# Substitutions in a minibinder against a DUF1492 protein

The target is a DUF1492 domain-containing protein from Eubacteriales.

Target sequence: MESAILDIIELENEISKDVVELVALKKEIVEVIKQVGNTEYQTLLEERYLCFITWEQIAVDMGYELRYIHKLHGKALEEVKVPASYEGGHEMT

Starting binder: ESEERSLASKARRYFQMFQLKWLMKALRKLIKKGLISDEELEELLRLIEEALRALEEDDDADEDADKKWSKAFNKILKIIRKIKKKKKQ

In silico complex, binder last:
Amino acid sequence: MESAILDIIELENEISKDVVELVALKKEIVEVIKQVGNTEYQTLLEERYLCFITWEQIAVDMGYELRYIHKLHGKALEEVKVPASYEGGHEMT
Amino acid sequence: ESEERSLASKARRYFQMFQLKWLMKALRKLIKKGLISDEELEELLRLIEEALRALEEDDDADEDADKKWSKAFNKILKIIRKIKKKKKQ
Repeated sequence: MESAILDIIELENEISKDVVELVALKKEIVEVIKQVGNTEYQTLLEERYLCFITWEQIAVDMGYELRYIHKLHGKALEEVKVPASYEGGHEMT
Repeated sequence: ESEERSLASKARRYFQMFQLKWLMKALRKLIKKGLISDEELEELLRLIEEALRALEEDDDADEDADKKWSKAFNKILKIIRKIKKKKKQ
């Protein structure tokens, strides 16, 4: 099975110089998702944003209709506490 | 609905910025290896600009913004996969 996840993992393994930076970014994202209290929201956010899975495949994986996955996504995002560094660190330059 | 959409939009953009940063590092490696043709690079840059515009849209709870992001991002991933297959052949 050729999936976008496998290709992304292989590319990450080929990006040796940037690995330190990617590990730091991944750790930050993992901690942000971990603070979401709902396990189902965590699963959705992990599949979408850490595993790069399409919405159609997430619907299959979780056993929901695509319309409900989008509703669940919106609710999951509402529980996310975005780090203050992101909100203040990106000025329009 | 309006404040919660704004918070959801910030979270979506935060996660999509992470995905874009990861993608840019993957592309940087392919460029350094000389594996991207001028035509592929031009298409990738256009798609990256599309993704950035979708990331910046304020219509946050709107599936249209996420759809635009997904469309551009998935096309970029497909191009990267094709480049990797050429390398393996």

All structures and binding effects below are computed estimates that await experimental confirmation.

## Step 1: p.Leu77Lys

Leu77, in the binder's third helix, has no steady target contact. Compared with the template (the best design so far, here the starting binder), p.Leu77Lys is predicted to bind about equally. The lysine hydrogen-bonds to the backbone of target Phe52, apparently for little net gain, and is not retained.

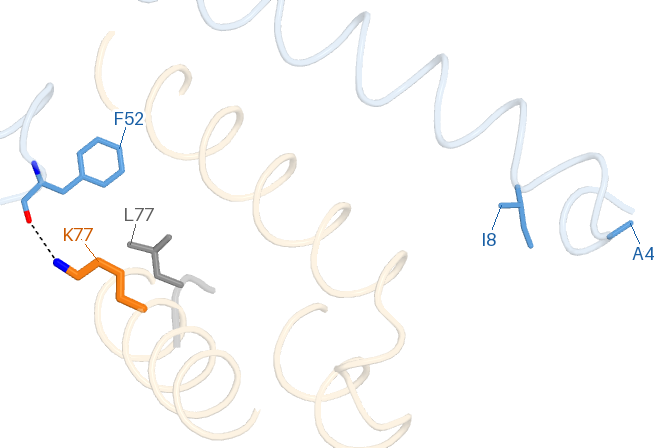
The p.Leu77Lys site, with the old side chain in gray, the new one in orange, and target Ala4, Ile8 and Phe52 in blue. These views use one predicted model apiece and draw its polar contacts as dashes; the description keeps to bonds found in a majority of the models.

## Step 2: p.Leu7Gln + p.Asn74Asp

Binder Leu7, in helix 1, only grazes target Leu77, and binder Asn74, in helix 3, only grazes target Thr54. Together, the substitutions are predicted to enhance affinity. Gln7 hydrogen-bonds to the backbone of target Val80, and Asp74 forms a salt bridge with target Arg48. These specific polar pairings plausibly outweigh losses elsewhere, including binder Arg28's bridge to target Asp18, though their separate contributions are unknown. Both enter the template.

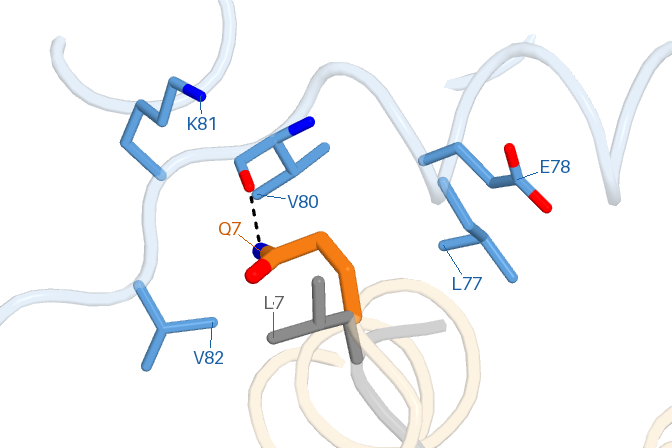
The p.Leu7Gln site beside target Leu77, Glu78, Val80, Lys81 and Val82.

## Step 3: p.Phe15Tyr + p.Lys25Arg + p.Arg28Lys + p.Lys32Arg

Along binder helix 1, Phe15 nestles among target Ile29, Val32, Ile33, Tyr49, Leu77 and Val80. Binder Lys25 pairs with target Glu21 and touches Leu22, while binder Arg28 and Lys32 have no steady partners.

With all four substitutions in place, predicted binding falls, and the template stands. Tyr15 loses target Val32, Arg25 touches target Val19 and Leu22 without the salt bridge, and Lys28 and Arg32 scarcely reach the target. A hydroxyl in a greasy pocket could be costly, as could the lost bridge, but neither is tested alone.

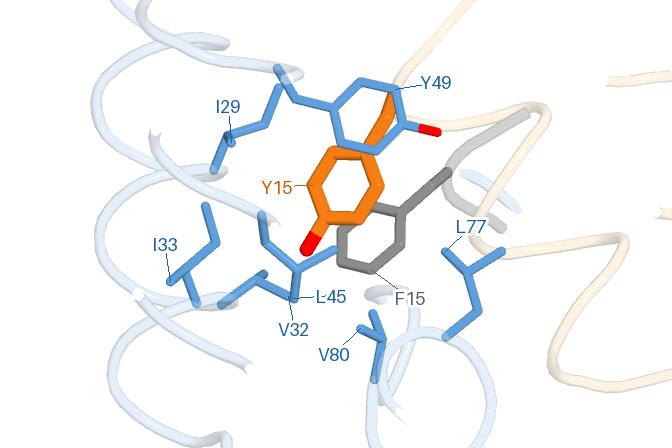
The p.Phe15Tyr site among target Ile29, Val32, Ile33, Leu45, Tyr49, Leu77 and Val80.

## Step 4: p.Lys10Glu + p.Asp74Gln

Binder Lys10, in helix 1, lies against target Val82 and Glu87, while binder Asp74 pairs with target Arg48. The variant is a weaker predicted binder than the template and is set aside. Glu10 keeps only the valine contact, and Gln74 merely brushes target Phe52 and Thr54. Both changes probably worsen charge matching: one brings an acid near a target acid, and the other removes an arginine's partner.

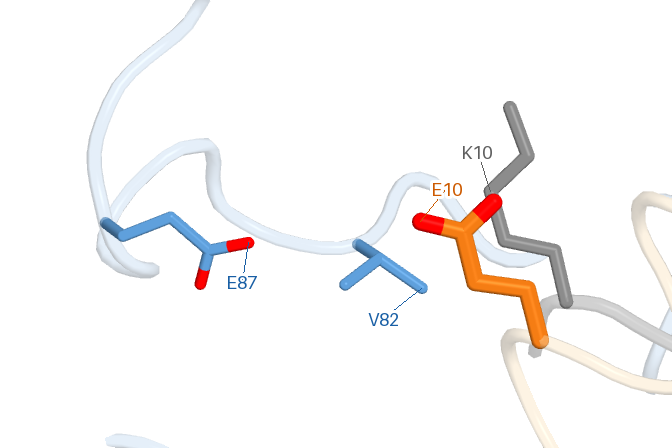
The p.Lys10Glu site with target Val82 and Glu87.

## Step 5: p.Ser70Asp

Ser70, in binder helix 3, hydrogen-bonds to target Arg48. Once p.Ser70Asp is introduced, modelled binding becomes weaker, so serine stays. Asp70 gains a salt bridge with target Arg48 and a hydrogen bond to target Trp55, but binder Asp66 loses both its hydrogen bond and its packing with that tryptophan. Crowding another carboxylate between Asp66 and Asp74 may disturb the binder's existing polar network.

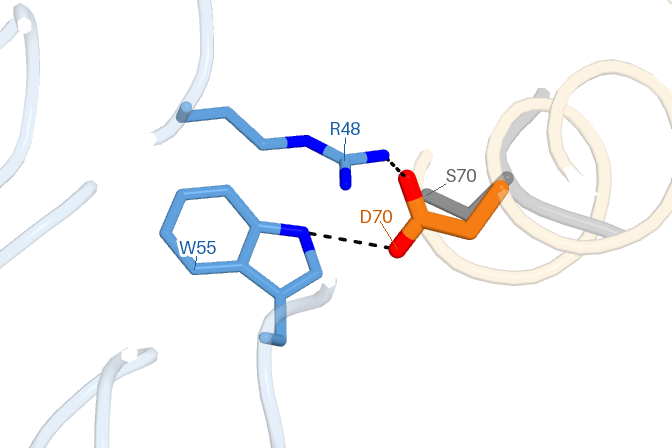
The p.Ser70Asp site with target Arg48 and Trp55, with the old binder laid onto the new pose.

## Step 6: p.Lys25Val

Binder Lys25 forms a salt bridge with target Glu21 and touches target Leu22. Against the template, p.Lys25Val is predicted to bind tighter, and it is carried forward. Valine rests against target Asp18 and Leu22. Elsewhere, binder Arg28 regains its bridge to target Asp18, and binder Phe15 reaches target Leu45.

A compact nonpolar side chain may let the helix seat better than lysine or arginine does. The result also suggests that losing the Glu21 bridge was not, by itself, the problem in step 3.

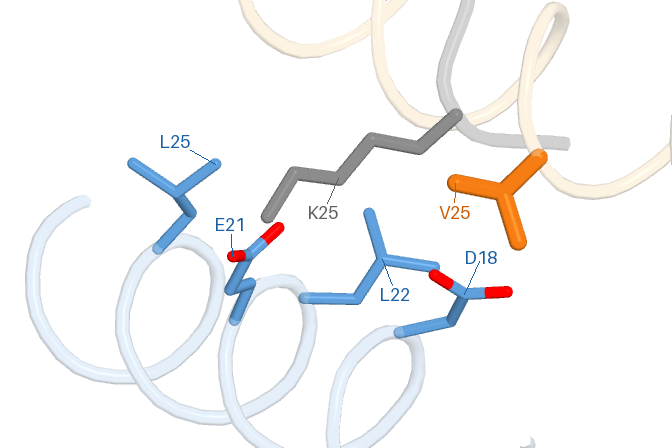
The p.Lys25Val site with target Asp18, Glu21, Leu22 and Leu25.

## Step 7: p.Glu4Pro + p.Met17Lys + p.Arg28Lys + p.Asp59Lys

The binder's loop residues Glu4 and Asp59 have no steady target contacts. In its first helix, Met17 skims target Tyr86 and Arg28 pairs with target Asp18. The combination is computed to be affinity-enhancing and becomes the template.

Lys17 lies against target Tyr86 and hydrogen-bonds to it. Lys28 bridges target Glu14 and Asp18 while touching Leu11 and Ile15; Pro4 and Lys59 remain unengaged. Lysine's hydrocarbon stem and charged tip plausibly suit such mixed surfaces, but no single substitution can be credited. Lys28 made little contact in step 3, so its role seems to depend on its neighbors.

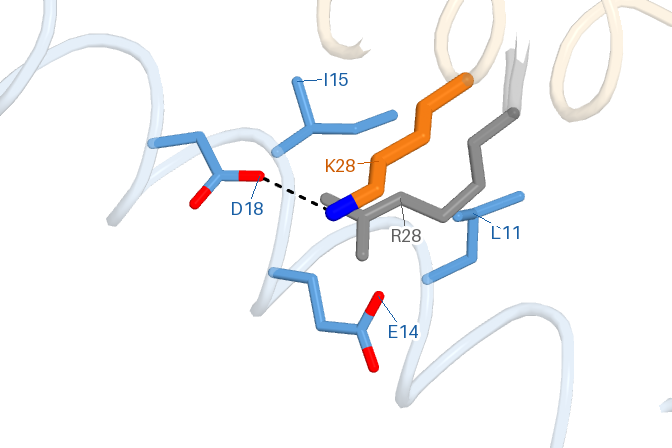
The p.Arg28Lys site with target Leu11, Glu14, Ile15 and Asp18.

## Step 8: p.Trp22Tyr

Trp22, in binder helix 1, rests on target Leu22 and Phe52. With p.Trp22Tyr in place, predicted binding stays about level. Tyrosine reaches the same residues, suggesting that its smaller ring covers this patch adequately. The template keeps tryptophan.

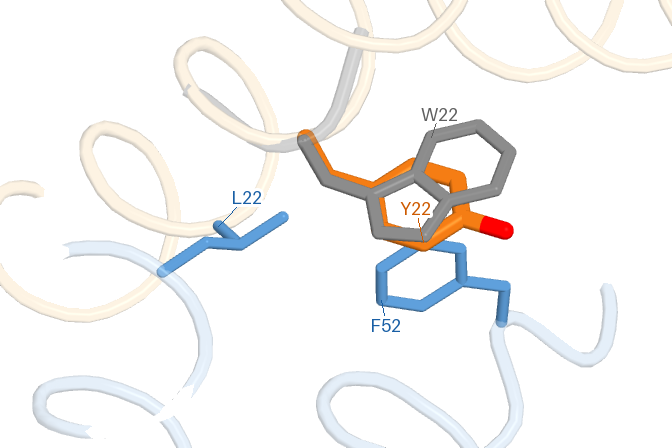
The p.Trp22Tyr site with target Leu22 and Phe52.

## Step 9: p.Lys10Leu + p.Lys32Tyr

In the current template, binder Lys10 pairs with target Glu87. Binder Lys32 pairs with target Glu12 and also lies along Leu11 and Ile15. The variant is essentially no different in predicted binding and is not adopted. Both salt bridges disappear, but Leu10 touches target Val82, Tyr86 and Glu87, and Tyr32 extends its position's contacts to target Ile8. Added packing may offset the lost charge pairing.

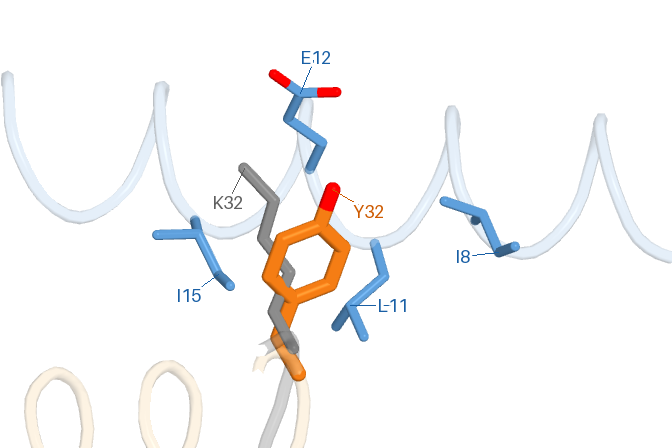
The p.Lys32Tyr site with target Ile8, Leu11, Glu12 and Ile15.

## Step 10: p.Phe18Tyr

Phe18, midway along binder helix 1, sits among target Leu22, Leu25, Lys26, Ile29 and Phe52. Once p.Phe18Tyr is introduced, the binder is predicted to be neither tighter nor weaker. Tyrosine preserves all these contacts, so the ring is probably what matters, with the hydroxyl simply tolerated. Phenylalanine stays.

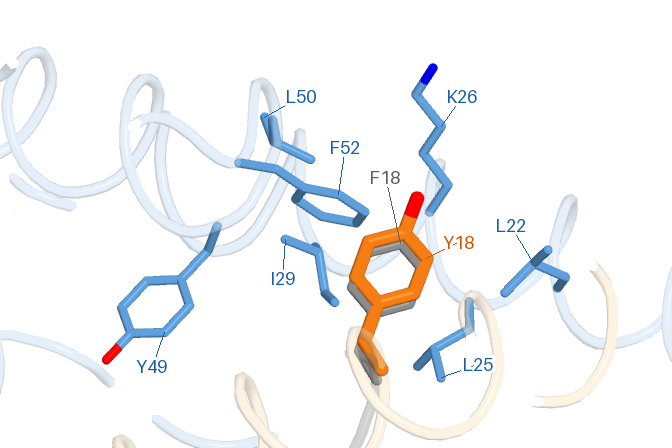
The p.Phe18Tyr site with target Leu22, Leu25, Lys26, Ile29, Tyr49, Leu50 and Phe52.

## Step 11: p.Lys32Tyr

This substitution is now made alone, replacing the binder lysine that pairs with target Glu12 and touches Leu11 and Ile15. Variant and template are expected to bind about the same. Tyr32 again gives up the salt bridge and reaches target Ile8, supporting the idea of an even trade. The template is unchanged.

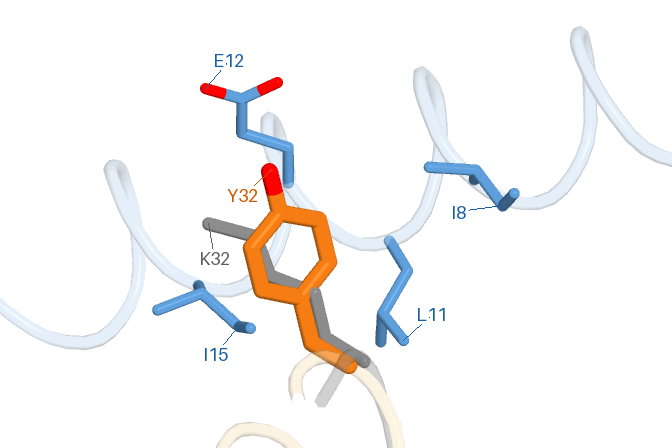
The p.Lys32Tyr site beside target Ile8, Leu11, Glu12 and Ile15.

## Step 12: p.Arg5Ala + p.Phe15Leu + p.Phe18Asn + p.Glu56Met

Binder Arg5, in a loop, and Glu56, in helix 2, have no steady target contacts. Binder Phe15 and Phe18 cover adjoining hydrophobic patches on either side of target Ile29. The set is predicted to reduce affinity and is dropped.

Leu15 retains only target Ile29 and Tyr49, and Asn18 only Ile29, while Ala5 and Met56 engage nothing. Removing both rings probably leaves the hydrophobic surface underfilled, although the cost cannot be divided among the substitutions.

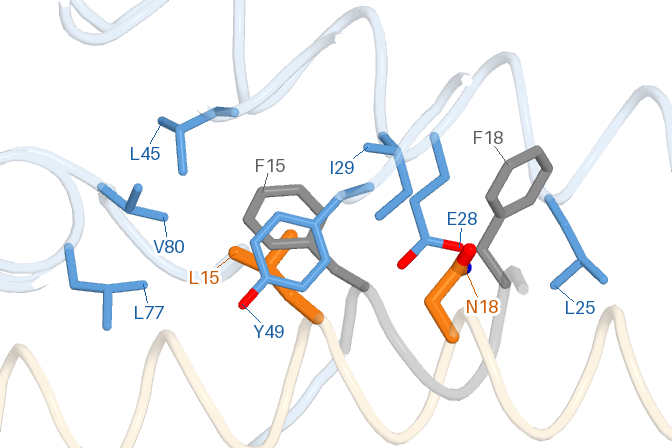
The p.Phe15Leu and p.Phe18Asn sites with target Leu25, Glu28, Ile29, Leu45, Tyr49, Leu77 and Val80.

## Step 13: p.Arg13Ser + p.Gln16Met + p.Phe18Asp + p.Asp66Ser

Binder Arg13 and Gln16, in helix 1, lightly touch target Tyr86 and Tyr49, respectively. Binder Phe18 fills its hydrophobic site, and binder Asp66 lies against and hydrogen-bonds to target Trp55. With these substitutions, predicted binding falls sharply, and none is kept.

Ser13 hydrogen-bonds to target Tyr86, but Met16 and Ser66 have no steady partners, and Asp18 keeps only target Leu25 and Ile29. Binder Lys17, Gln19 and Ser70 also lose hydrogen bonds to the target. A charge among nonpolar residues and the lost hold on Trp55 are both plausible causes.

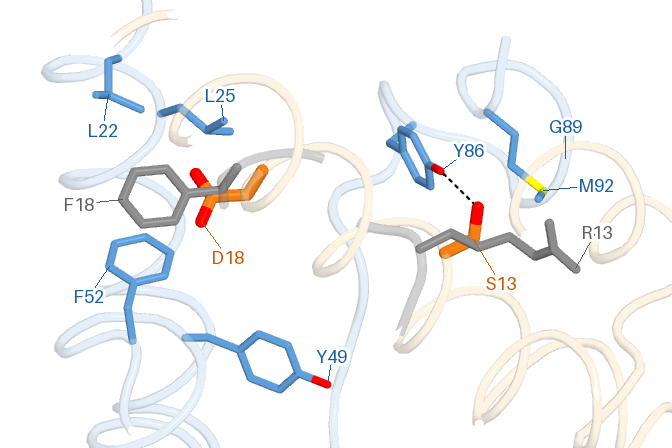
The p.Phe18Asp and p.Arg13Ser sites with target Leu22, Leu25, Tyr49, Phe52 and Tyr86.

## Step 14: p.Gln16Leu + p.Trp22Phe

Binder Gln16 grazes target Tyr49, and binder Trp22 covers target Leu22 and Phe52. The variant is a weaker predicted binder than the template, which is retained. Both new side chains keep the same partners, although binder Lys17 loses its hydrogen bond to target Tyr86. The contacts do not clearly explain the decline, and since tyrosine is tolerated at position 22, smaller ring size alone is an unlikely cause.

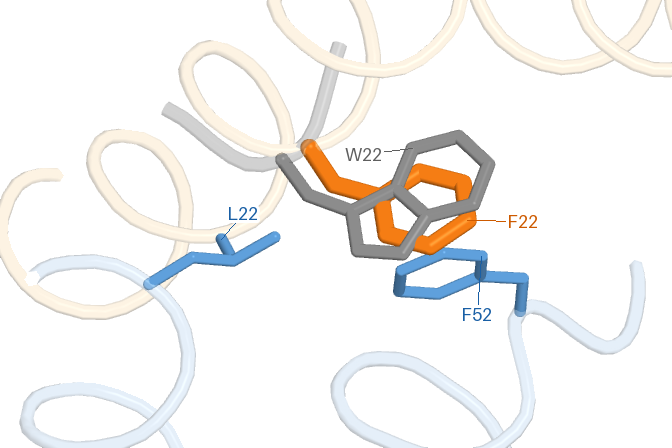
The p.Trp22Phe site with target Leu22 and Phe52.

## Step 15: p.Gln19Arg

Gln19, in binder helix 1, hydrogen-bonds to the backbone of target Arg48 and sits against Tyr49 and Phe52. Once p.Gln19Arg is introduced, the modelled binder becomes much weaker, so glutamine stays. Arginine keeps the aromatic neighbors but loses the backbone bond and brings positive charge close to target Arg48. Binder Lys17's hydrogen bond to target Tyr86 also goes. Exchanging a hydrogen bond for repulsion probably accounts for much of the penalty.

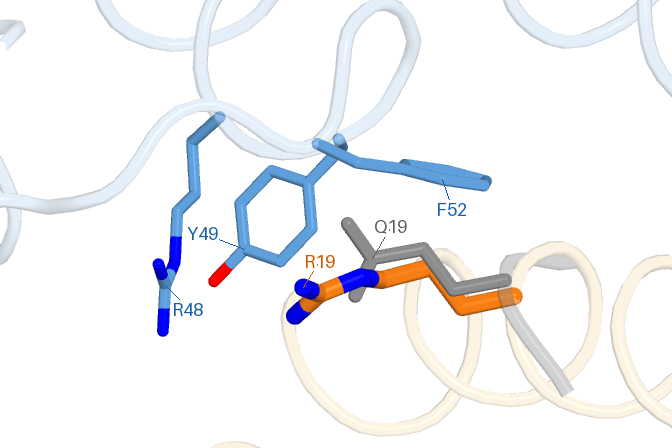
The p.Gln19Arg site with target Arg48, Tyr49 and Phe52.

## Step 16: p.Lys10Leu

Binder Lys10 forms a salt bridge with target Glu87. Against the template, p.Lys10Leu alone is predicted to bind about equally and is not adopted. Leucine settles against target Val82, Tyr86 and Glu87, apparently compensating for the bridge. With step 11, this indicates that step 9 was not hiding a gain canceled by a loss.

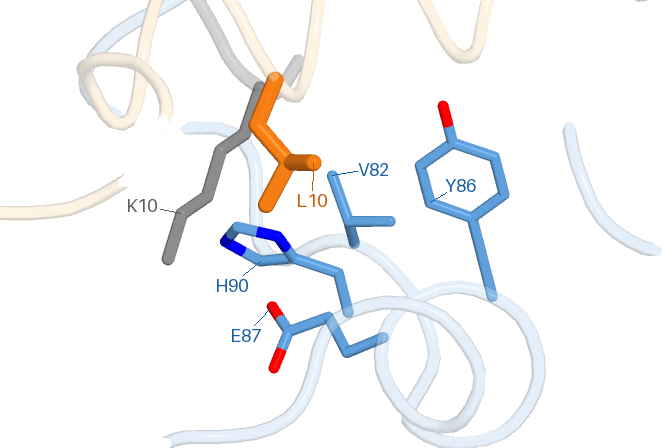
The p.Lys10Leu site with target Val82, Tyr86, Glu87 and His90.

## Step 17: p.Ala8Ser + p.Gln19Arg + p.Lys32Tyr + p.Asp74Tyr

Binder Ala8, in helix 1, touches target Leu77, and binder Lys32 pairs with target Glu12. Binder Gln19 and Asp74 engage the backbone and side chain of target Arg48, respectively. The combination is predicted to reduce affinity greatly and is discarded.

Ser8 keeps its contact and Tyr32 again reaches target Ile8, but Tyr74 has no steady partner and Arg19 again crowds the charge of target Arg48. Step 15 suggests that p.Gln19Arg could suffice to explain the drop; losing the Asp74 bridge may add to it.

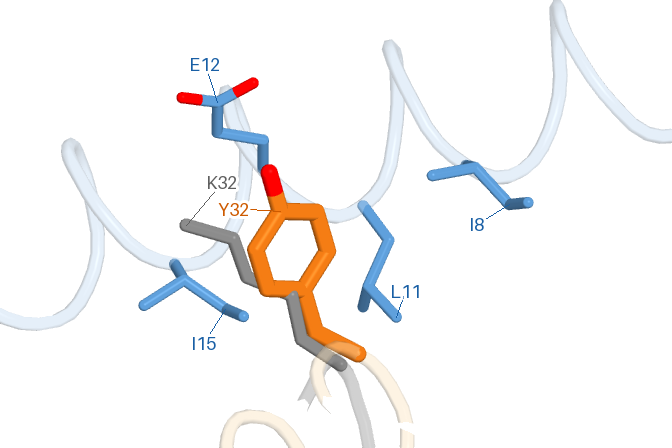
The p.Lys32Tyr site with target Ile8, Leu11, Glu12 and Ile15.

## What the target wants from a binder

The best design is the template from step 7, carrying p.Glu4Pro + p.Leu7Gln + p.Met17Lys + p.Lys25Val + p.Arg28Lys + p.Asp59Lys + p.Asn74Asp. It is predicted to bind far better than the starting binder, with a confidently modelled interface.

Final binder: ESEPRSQASKARRYFQKFQLKWLMVALKKLIKKGLISDEELEELLRLIEEALRALEEDKDADEDADKKWSKAFDKILKIIRKIKKKKKQ

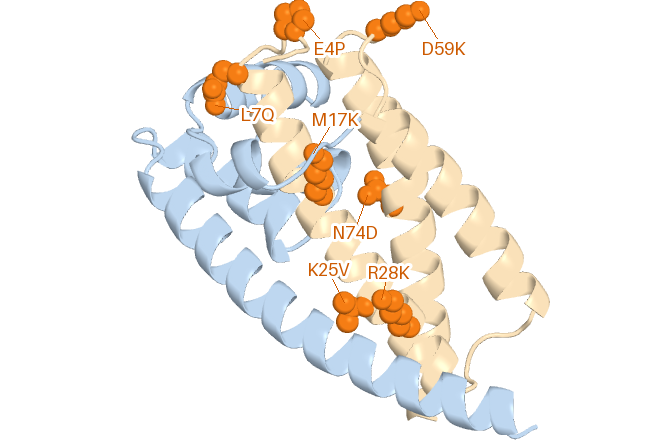
The final complex, with the target in pale blue, the binder in pale orange and side chains that differ from the start as orange spheres.

The predictions favor an aromatic core along binder helix 1: phenylalanine at 15, phenylalanine or tyrosine at 18, and tryptophan or tyrosine at 22. Tyr14, never varied, extends this surface and hydrogen-bonds to target Glu28. Compact valine is preferred to lysine at binder position 25.

Around target Arg48, they favor the binder's neutral Gln19 at the backbone, with Ser70 and Asp74 at the side chain, while binder Asp66 holds nearby target Trp55. Toward the edges, binder Gln7, Lys17 and Lys28 supply matching polar partners, though each arrived with other substitutions. Binder positions 10 and 32 are more permissive, accepting leucine and tyrosine, respectively, in place of lysine.

The clearest things to avoid in the binder are arginine at 19 and aspartate at 70. On the evidence of combined substitutions, the predictions also disfavor shrinking the side chains at 15 and 18, putting an acid at 10 or 18, and removing the acids at 66 and 74.